# Refining a minibinder against RNA exonuclease 4

The target is RNA exonuclease 4 from Prymnesiales, possibly a single domain of that protein. The site is a stretch of loops bordered by helices and strands, and the binder is an 86-residue miniprotein. All structures and outcomes here come from computation rather than measurement.

Target sequence: MRRPAPLGENKEVTRVLAIDCEMVGSGPLGMDSRLASVSVVNADGNQVYFSYAVGTRPVTDYRTKYSGITPELLEGAPPISQVQQEVASLLHGKLVVGHGLENDFKALGYFHPRILTRDTAHDLPRLLSRAGRPRKLRRITWEFLGLTIQDGEHDPLEDARAALLLYLRYQSDFEALAEARKKDHAQDTPSSPVVALPTEGLVGVPKVGDPSGLASGKKQQ

Starting binder: DDEDDDDEEEEKLLIELIEELARKLKEMAKKFLKNPEDRKEFEKEVSDEAKELKEEIDDDDDFDVDPDYIYERMKKVYKKFLKKQQ

One side of the target's site offers the greasy side chains of Pro28, Leu29 and Met31, along with Arg63 and Tyr66. Another is rich in positive charge, with Arg133, Arg135, Lys136, Arg138 and Arg139. The binder meets them with its first helix, its third helix and an acidic loop. Each step makes swaps in the working design, the best so far, and is compared with it.

## Step 1: Glutamate 3 to arginine, leucine 25 to phenylalanine

Provided these swaps are present, the binder's predicted hold on the target stays about the same. Binder Glu3 only grazes target Trp142, whereas arginine rests against it and hydrogen-bonds to target Thr148. Binder Phe25 covers target Leu29 and Met31, as leucine did. Meanwhile, binder Leu13 takes over from Leu17 against target Tyr66. The new contacts bring no clear gain, and neither swap is kept.

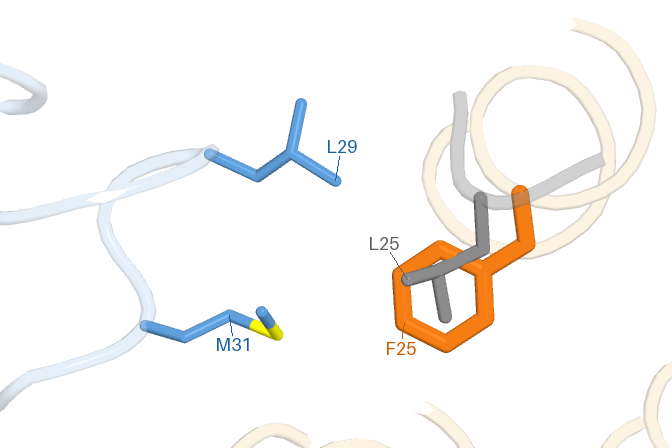
Binder leucine 25 to phenylalanine beside target Leu29 and Met31, with the old side chain gray, the new one orange and target residues blue. In every panel, a dashed line is a polar contact in that particular model; only those that persist from model to model count as bonds in the text.

## Step 2: Lysine 24 to tryptophan, aspartate 64 to glutamate

This form of the binder is predicted to grip far less tightly, and it cannot be placed reliably on the target. In the working design, binder Lys24 leans on target Leu29. Binder Asp64 hydrogen-bonds to target His99, pairs backbones with Pro134 and nestles against Arg135 and Lys136. Glutamate keeps the charge but may be too long for that niche, or tryptophan may be too bulky at 24. Both swaps are dropped.

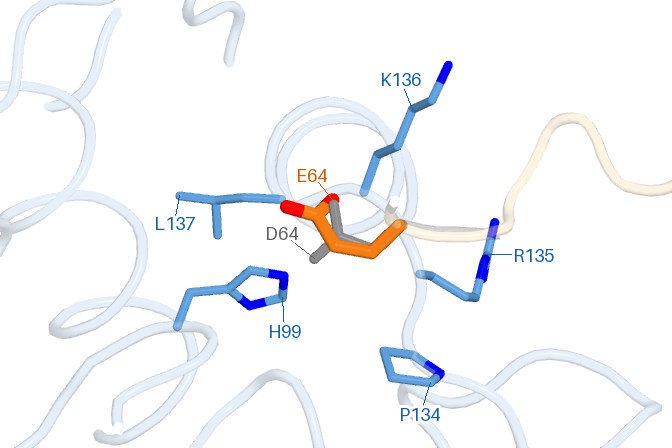
Binder aspartate 64 to glutamate, with target His99, Pro134, Arg135 and Lys136.

## Step 3: Tyrosine 69 to isoleucine, lysine 75 to phenylalanine

The variant's predicted grip is tighter than before. Binder Lys75 lay on target Met31 and formed a salt bridge, a pairing of opposite charges, with Asp32. Phenylalanine gives up the bridge and lies against both residues. Binder position 69 goes from no lasting contact to brushing target Asn103, while binder Asp61 loses its links to target Lys136 and Arg139.

An aromatic ring beside methionine plausibly offers more than an exposed charge pair, though the swaps are not tested separately. Both enter the working design.

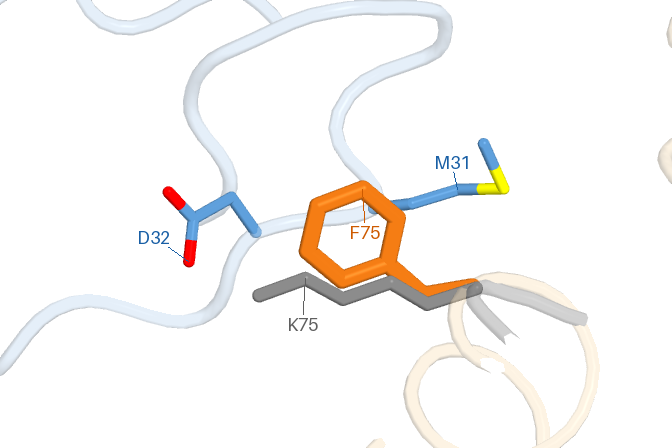
Binder lysine 75 to phenylalanine, with target Met31 and Asp32.

## Step 4: Aspartate 64 to leucine, tyrosine 71 to lysine

Per the model, binding moves sharply downward, and no dependable pose emerges. Leucine's side chain cannot hydrogen-bond, and it brings no negative charge to the basic loop that binder Asp64 faces. Lysine removes the ring of binder Tyr71, which covers target Gly30, Met31 and Arg63 and hydrogen-bonds to target Asp61. Either loss could be responsible, and the working design stands.

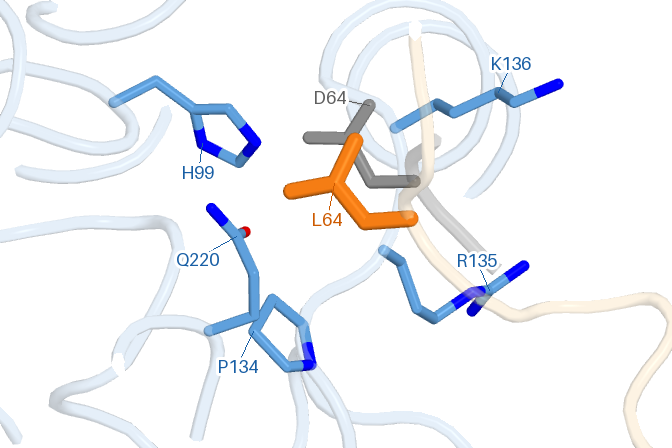
Binder aspartate 64 to leucine, with target His99, Pro134, Arg135 and Lys136.

## Step 5: Tyrosine 71 to asparagine, glutamate 72 to serine

This variant shows greatly reduced binding in the prediction. Binder Asn71 hardly reaches the three target residues that tyrosine covered, and the hydrogen bond to target Asp61 disappears. Binder Ser72 loses glutamate's salt bridge to target Lys106. Shortening these neighbours seems to leave the third helix poorly attached, so both swaps are discarded.

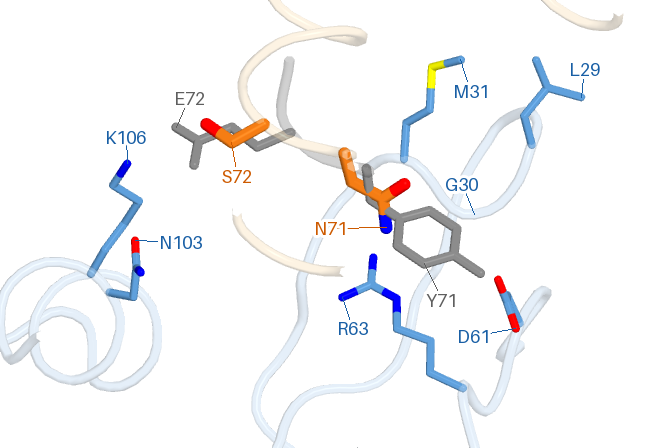
Binder tyrosine 71 to asparagine and glutamate 72 to serine, with target Gly30, Met31, Asp61, Arg63 and Lys106.

## Step 6: Aspartate 6 to glutamate, tyrosine 71 to methionine

With these swaps present, the predicted hold loosens greatly. Binder Glu6 keeps aspartate's salt bridge to target Arg138 but sits close to target Asp151, a like charge. Binder Met71 touches target Arg63 and Tyr66, leaving Gly30, Met31 and the hydrogen bond to Asp61 behind. A flexible hydrophobic chain appears to be a poor substitute for a flat ring with a polar tip. Neither swap is kept.

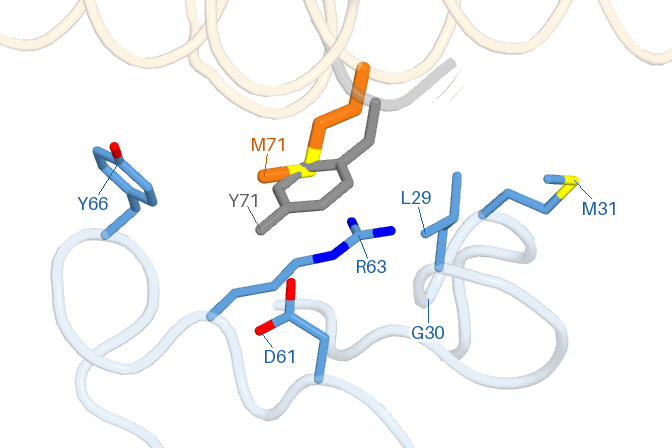
Binder tyrosine 71 to methionine, with target Gly30, Met31, Asp61, Arg63 and Tyr66.

## Step 7: Glutamate 10 to arginine, proline 67 to glutamate

This form is expected to grip far less tightly, with no trustworthy placement on the target. Binder Glu10 forms a salt bridge with target Lys136, so arginine would turn attraction into repulsion. Binder Pro67 rests on target Tyr66, and glutamate replaces that compact nonpolar ring with a charge. Both changes could plausibly hurt, and both are set aside.

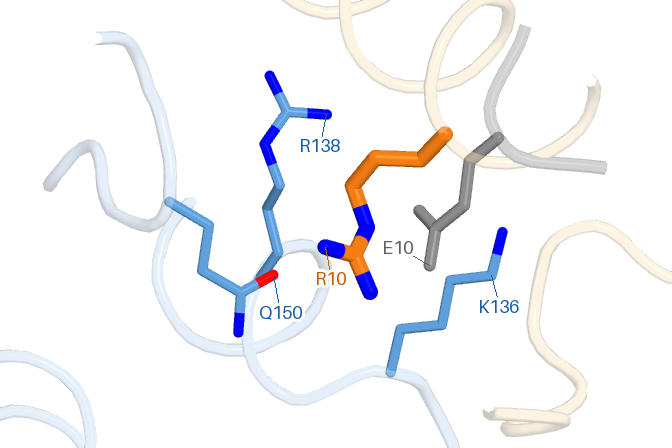
Binder glutamate 10 to arginine, with target Lys136, Arg138 and Gln150.

## Step 8: Tyrosine 71 to glutamate, phenylalanine 75 to leucine

The variant's computed grip is far looser than before, and its pose is uncertain. Binder Tyr71 and Phe75, one helical turn apart, both lie on target Met31. The swaps remove both rings and may bring a negative charge near target Asp61. The working design keeps its aromatic pair.

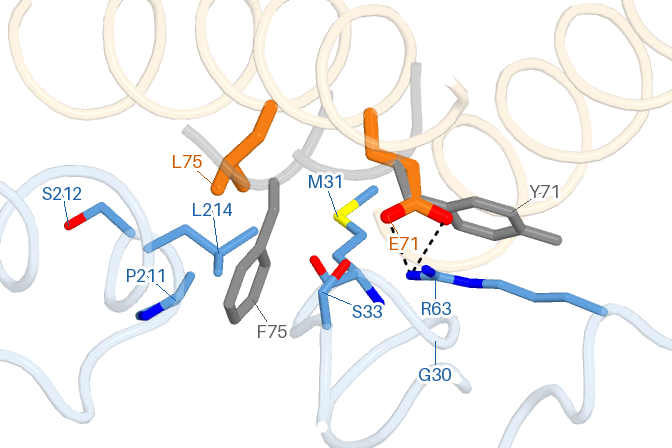
Binder tyrosine 71 to glutamate and phenylalanine 75 to leucine, with target Gly30, Met31, Ser33 and Arg63.

## Step 9: Leucine 13 to methionine, lysine 24 to glycine

Per the model, binding moves upward. Binder Leu13 only skims target Lys65 and Tyr66, whereas the longer methionine settles against both. Glycine at binder position 24 gives up most of lysine's contact with target Leu29, which suggests that this contact is dispensable. The closer fit at 13 is a plausible source of the gain, although it is not isolated. Both swaps are carried forward.

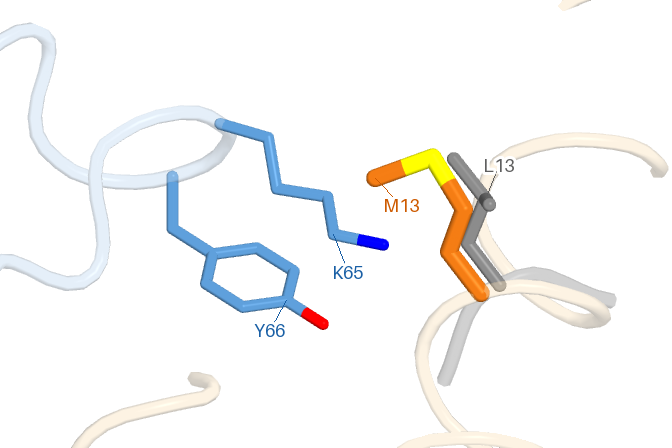
Binder leucine 13 to methionine, with target Lys65 and Tyr66.

## Step 10: Aspartate 2, glutamate 3, aspartate 6 and aspartate 68, each to leucine

This variant shows improved predicted binding. The binder's acids at 2, 3 and 6 made little or no contact. Now binder Leu2 meets target Met1, and Leu6 lies against target Arg138 and Asp151. Binder Leu3 rests on target Arg138, Arg139 and Trp142, with a backbone hydrogen bond to Arg139, and binder Asp4 gains a salt bridge to that same arginine. Binder Leu68 keeps aspartate's contact with target Met23 and trades a salt bridge with Arg63 for contact with Asn103.

Arginine has a hydrocarbon stem as well as a charged tip, so a basic patch can accept leucines alongside acids. That may explain the gain, but credit belongs to the group. All four join the working design.

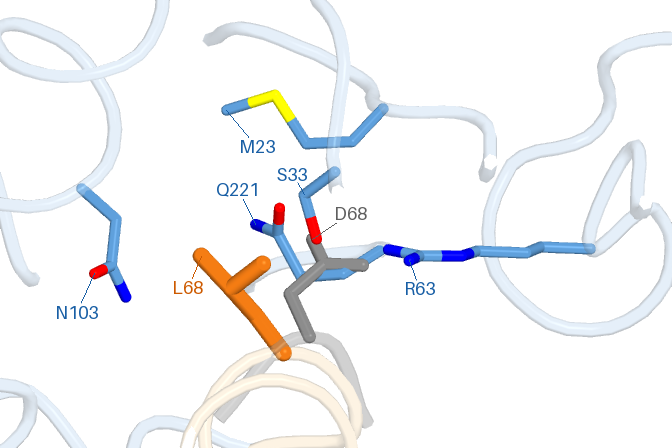
Binder aspartate 68 to leucine, with target Met23, Ser33, Arg63 and Asn103.

## Step 11: Leucine 21 to aspartate, phenylalanine 63 to tyrosine

Provided both swaps are present, the modelled hold loosens greatly. Binder Tyr63 lies on target Arg133 and Pro134, just as phenylalanine did. Binder Leu21 was barely in reach of target Leu29 and Met31, but aspartate presses against Met31. Nearby, binder Tyr71 loses target Gly30, and binder Tyr78 loses target Met31. A charge beside this greasy patch may unsettle the surrounding rings. The swaps are dropped.

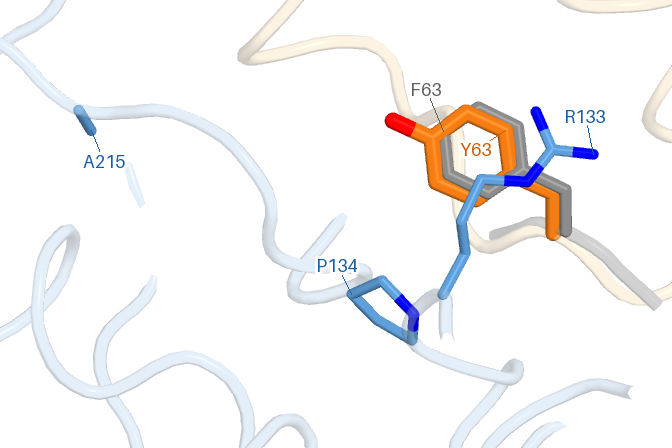
Binder phenylalanine 63 to tyrosine, with target Arg133 and Pro134.

## Step 12: Leucine 6 to valine, glycine 24 to phenylalanine, aspartate 62 to asparagine, valine 65 to alanine

This form is predicted to grip far less tightly and finds no convincing pose. Binder Asn62 lacks the charge that pairs aspartate with target Arg135, and Val6 has less reach than leucine toward target Arg138 and Asp151. Binder Phe24 adds bulk beside target Leu29, while the binder's original Val65 has no lasting target contact. The cause cannot be singled out, and none of the swaps is kept.

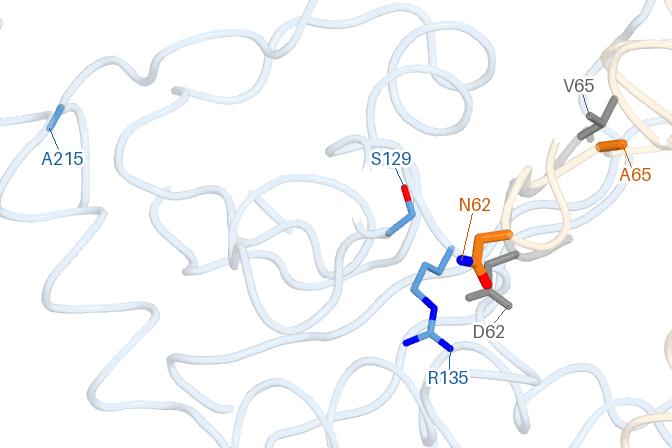
Binder aspartate 62 to asparagine and valine 65 to alanine, with target Ser129 and Arg135.

## Step 13: Leucine 3 to tyrosine, glutamate 72 to leucine

The variant's predicted grip is looser than before. Binder Tyr3 still covers target Arg138, Arg139 and Trp142, but the backbone hydrogen bond is gone, and binder Leu6 loses its contacts. Binder Leu72 exchanges the salt bridge to target Lys106 for glancing contact with Ser33 and Asn103. A new bridge from binder Asp1 to target Arg139 apparently fails to compensate. The working design is unchanged.

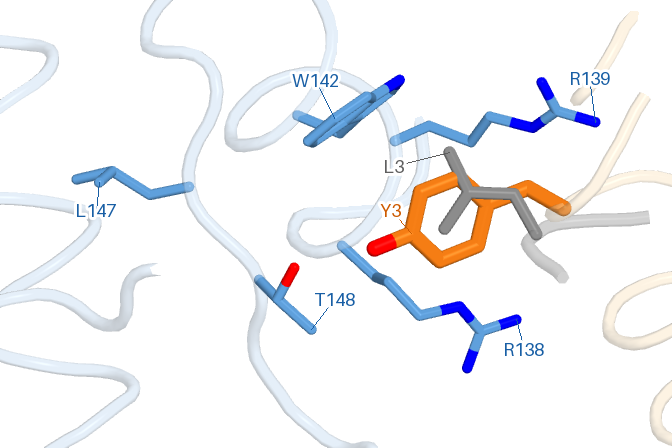
Binder leucine 3 to tyrosine, with target Arg138, Arg139 and Trp142.

## Step 14: Aspartate 66 to threonine, proline 67 to histidine, tyrosine 71 to leucine, glutamate 72 to aspartate

Per the model, binding moves steeply downward. Binder position 66 stays clear of the target. Binder His67 keeps proline's contact with target Tyr66, adds a hydrogen bond to it and reaches Arg63. However, binder Leu71 retains only target Met31 among tyrosine's partners, and the shorter Asp72 scarcely reaches target Lys106. The pose shifts, and binder Asp60 replaces Asp62 in pairing with target Arg135. The losses seem to outweigh the gains, and all four swaps are discarded.

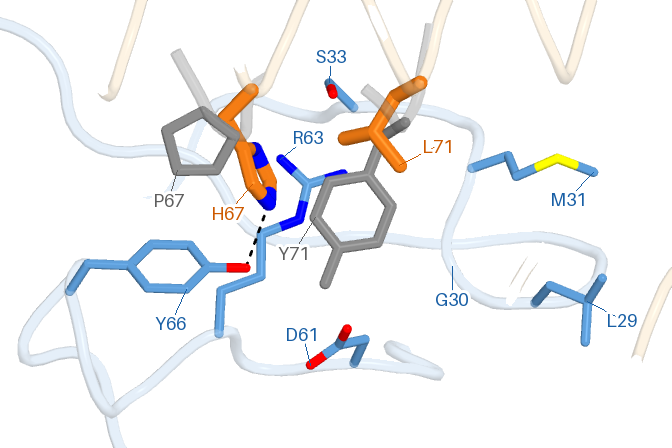
Binder tyrosine 71 to leucine and proline 67 to histidine, with target Gly30, Met31, Asp61, Arg63 and Tyr66.

## Step 15: Tyrosine 71 to methionine, glutamate 72 to tryptophan

This variant shows much weaker predicted binding, without a reliable pose. Methionine again removes the binder's ring and its hydrogen bond to target Asp61, while tryptophan cannot form glutamate's salt bridge to target Lys106. Hydrophobic bulk alone does not appear to replace these pairings. Neither swap is kept.

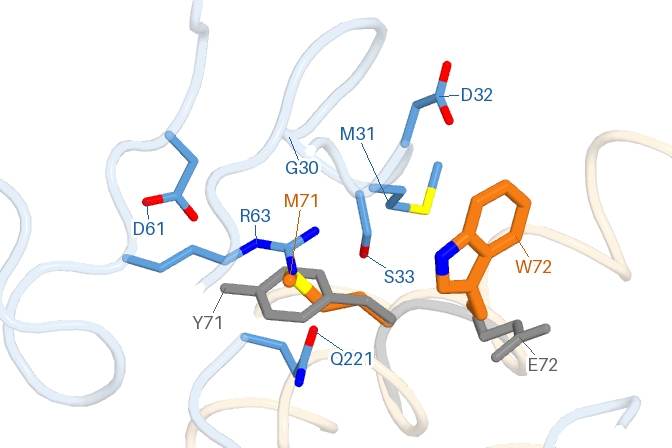
Binder tyrosine 71 to methionine and glutamate 72 to tryptophan, laid onto the working design's pose beside target Gly30, Met31, Asp61 and Arg63.

## Step 16: Valine 65 to phenylalanine, leucine 68 to valine, tyrosine 71 to arginine, tyrosine 78 to arginine

With these swaps present, the computed hold loosens greatly. Binder Arg71 forms a salt bridge with target Asp61, but it sits near the like charge of target Arg63 and leaves Gly30 and Met31. Binder Arg78 only brushes target Met31, where tyrosine covered both it and Pro28. Binder Val68 loses target Met23, and position 65 still makes no steady contact. The new charge pair probably cannot repay so much lost packing, and the swaps are dropped.

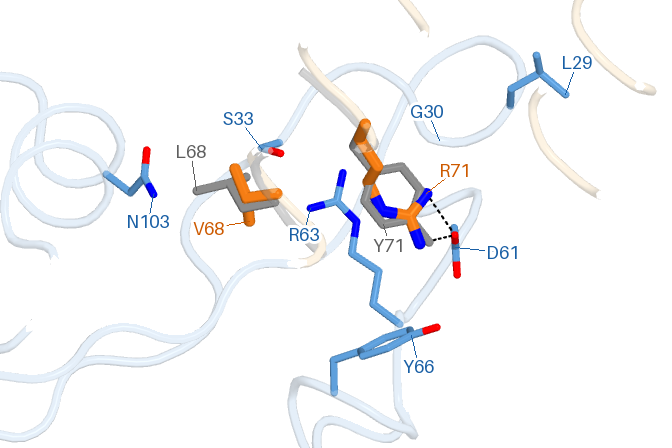
Binder tyrosine 71 to arginine and leucine 68 to valine, with target Gly30, Ser33, Asp61, Arg63 and Asn103.

## Step 17: Methionine 13 to aspartate, leucine 68 to threonine

This form is predicted to grip about as tightly as the working design. Binder Asp13 stays against target Lys65 and Tyr66, adding a salt bridge to the former and a backbone hydrogen bond with the latter. Binder Thr68 makes only light contact with target Met23, Ser33 and Arg63, and binder Glu10 loses its bridge to target Lys136. Gains and losses may cancel, and neither swap is adopted.

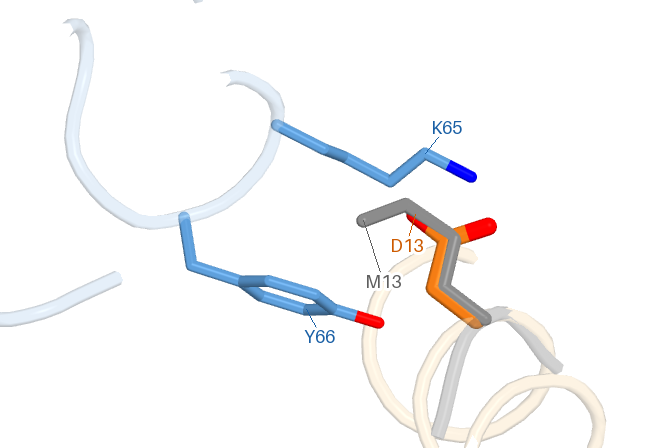
Binder methionine 13 to aspartate, with target Lys65 and Tyr66.

## The resulting design

The best design overall comes from step 10. It carries Leu2, Leu3, Leu6, Met13, Gly24, Leu68, Ile69 and Phe75. Its predicted binding is far better than that of the starting binder, and its interface is modelled with confidence.

Final binder: DLLDDLDEEEEKMLIELIEELARGLKEMAKKFLKNPEDRKEFEKEVSDEAKELKEEIDDDDDFDVDPLIIYERMFKVYKKFLKKQQ

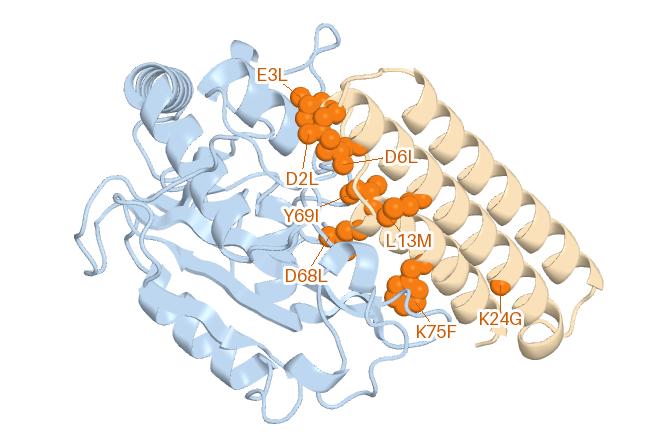
The final complex, with the target pale blue, the binder pale orange and side chains that differ from the start as orange spheres.

## What this target wants from a binder

The predictions favor aromatic and hydrophobic cover around target Met31, supplied by binder Tyr71, Phe75 and Tyr78, with Leu25 and Met28 on neighbouring target Leu29. Tyr71 has the strongest case, since its ring packs broadly while its hydroxyl can bond to target Asp61. Every variant replacing it fares far worse, although each also carries other swaps.

Along the target's basic stretch, the predictions favor a mixture. Binder Asp4, Asp7, Glu10 and Asp62 supply salt bridges, Phe63 and Asp64 fit the loop around target Pro134, and Leu3 and Leu6 rest on the arginines. Elsewhere, binder Glu72 pairs with target Lys106, and binder Pro67 and Leu17 lie on target Tyr66. Binder positions 13 and 68 look more tolerant, accepting methionine with leucine or aspartate with threonine.

Judging from swaps made in combination, the predictions argue against changing binder Tyr71 or Asp64, removing or shortening the acid at 72, and losing the negative charge at 10 or 62. They also discourage a large ring at 24 and new charges against the target's Met31 patch.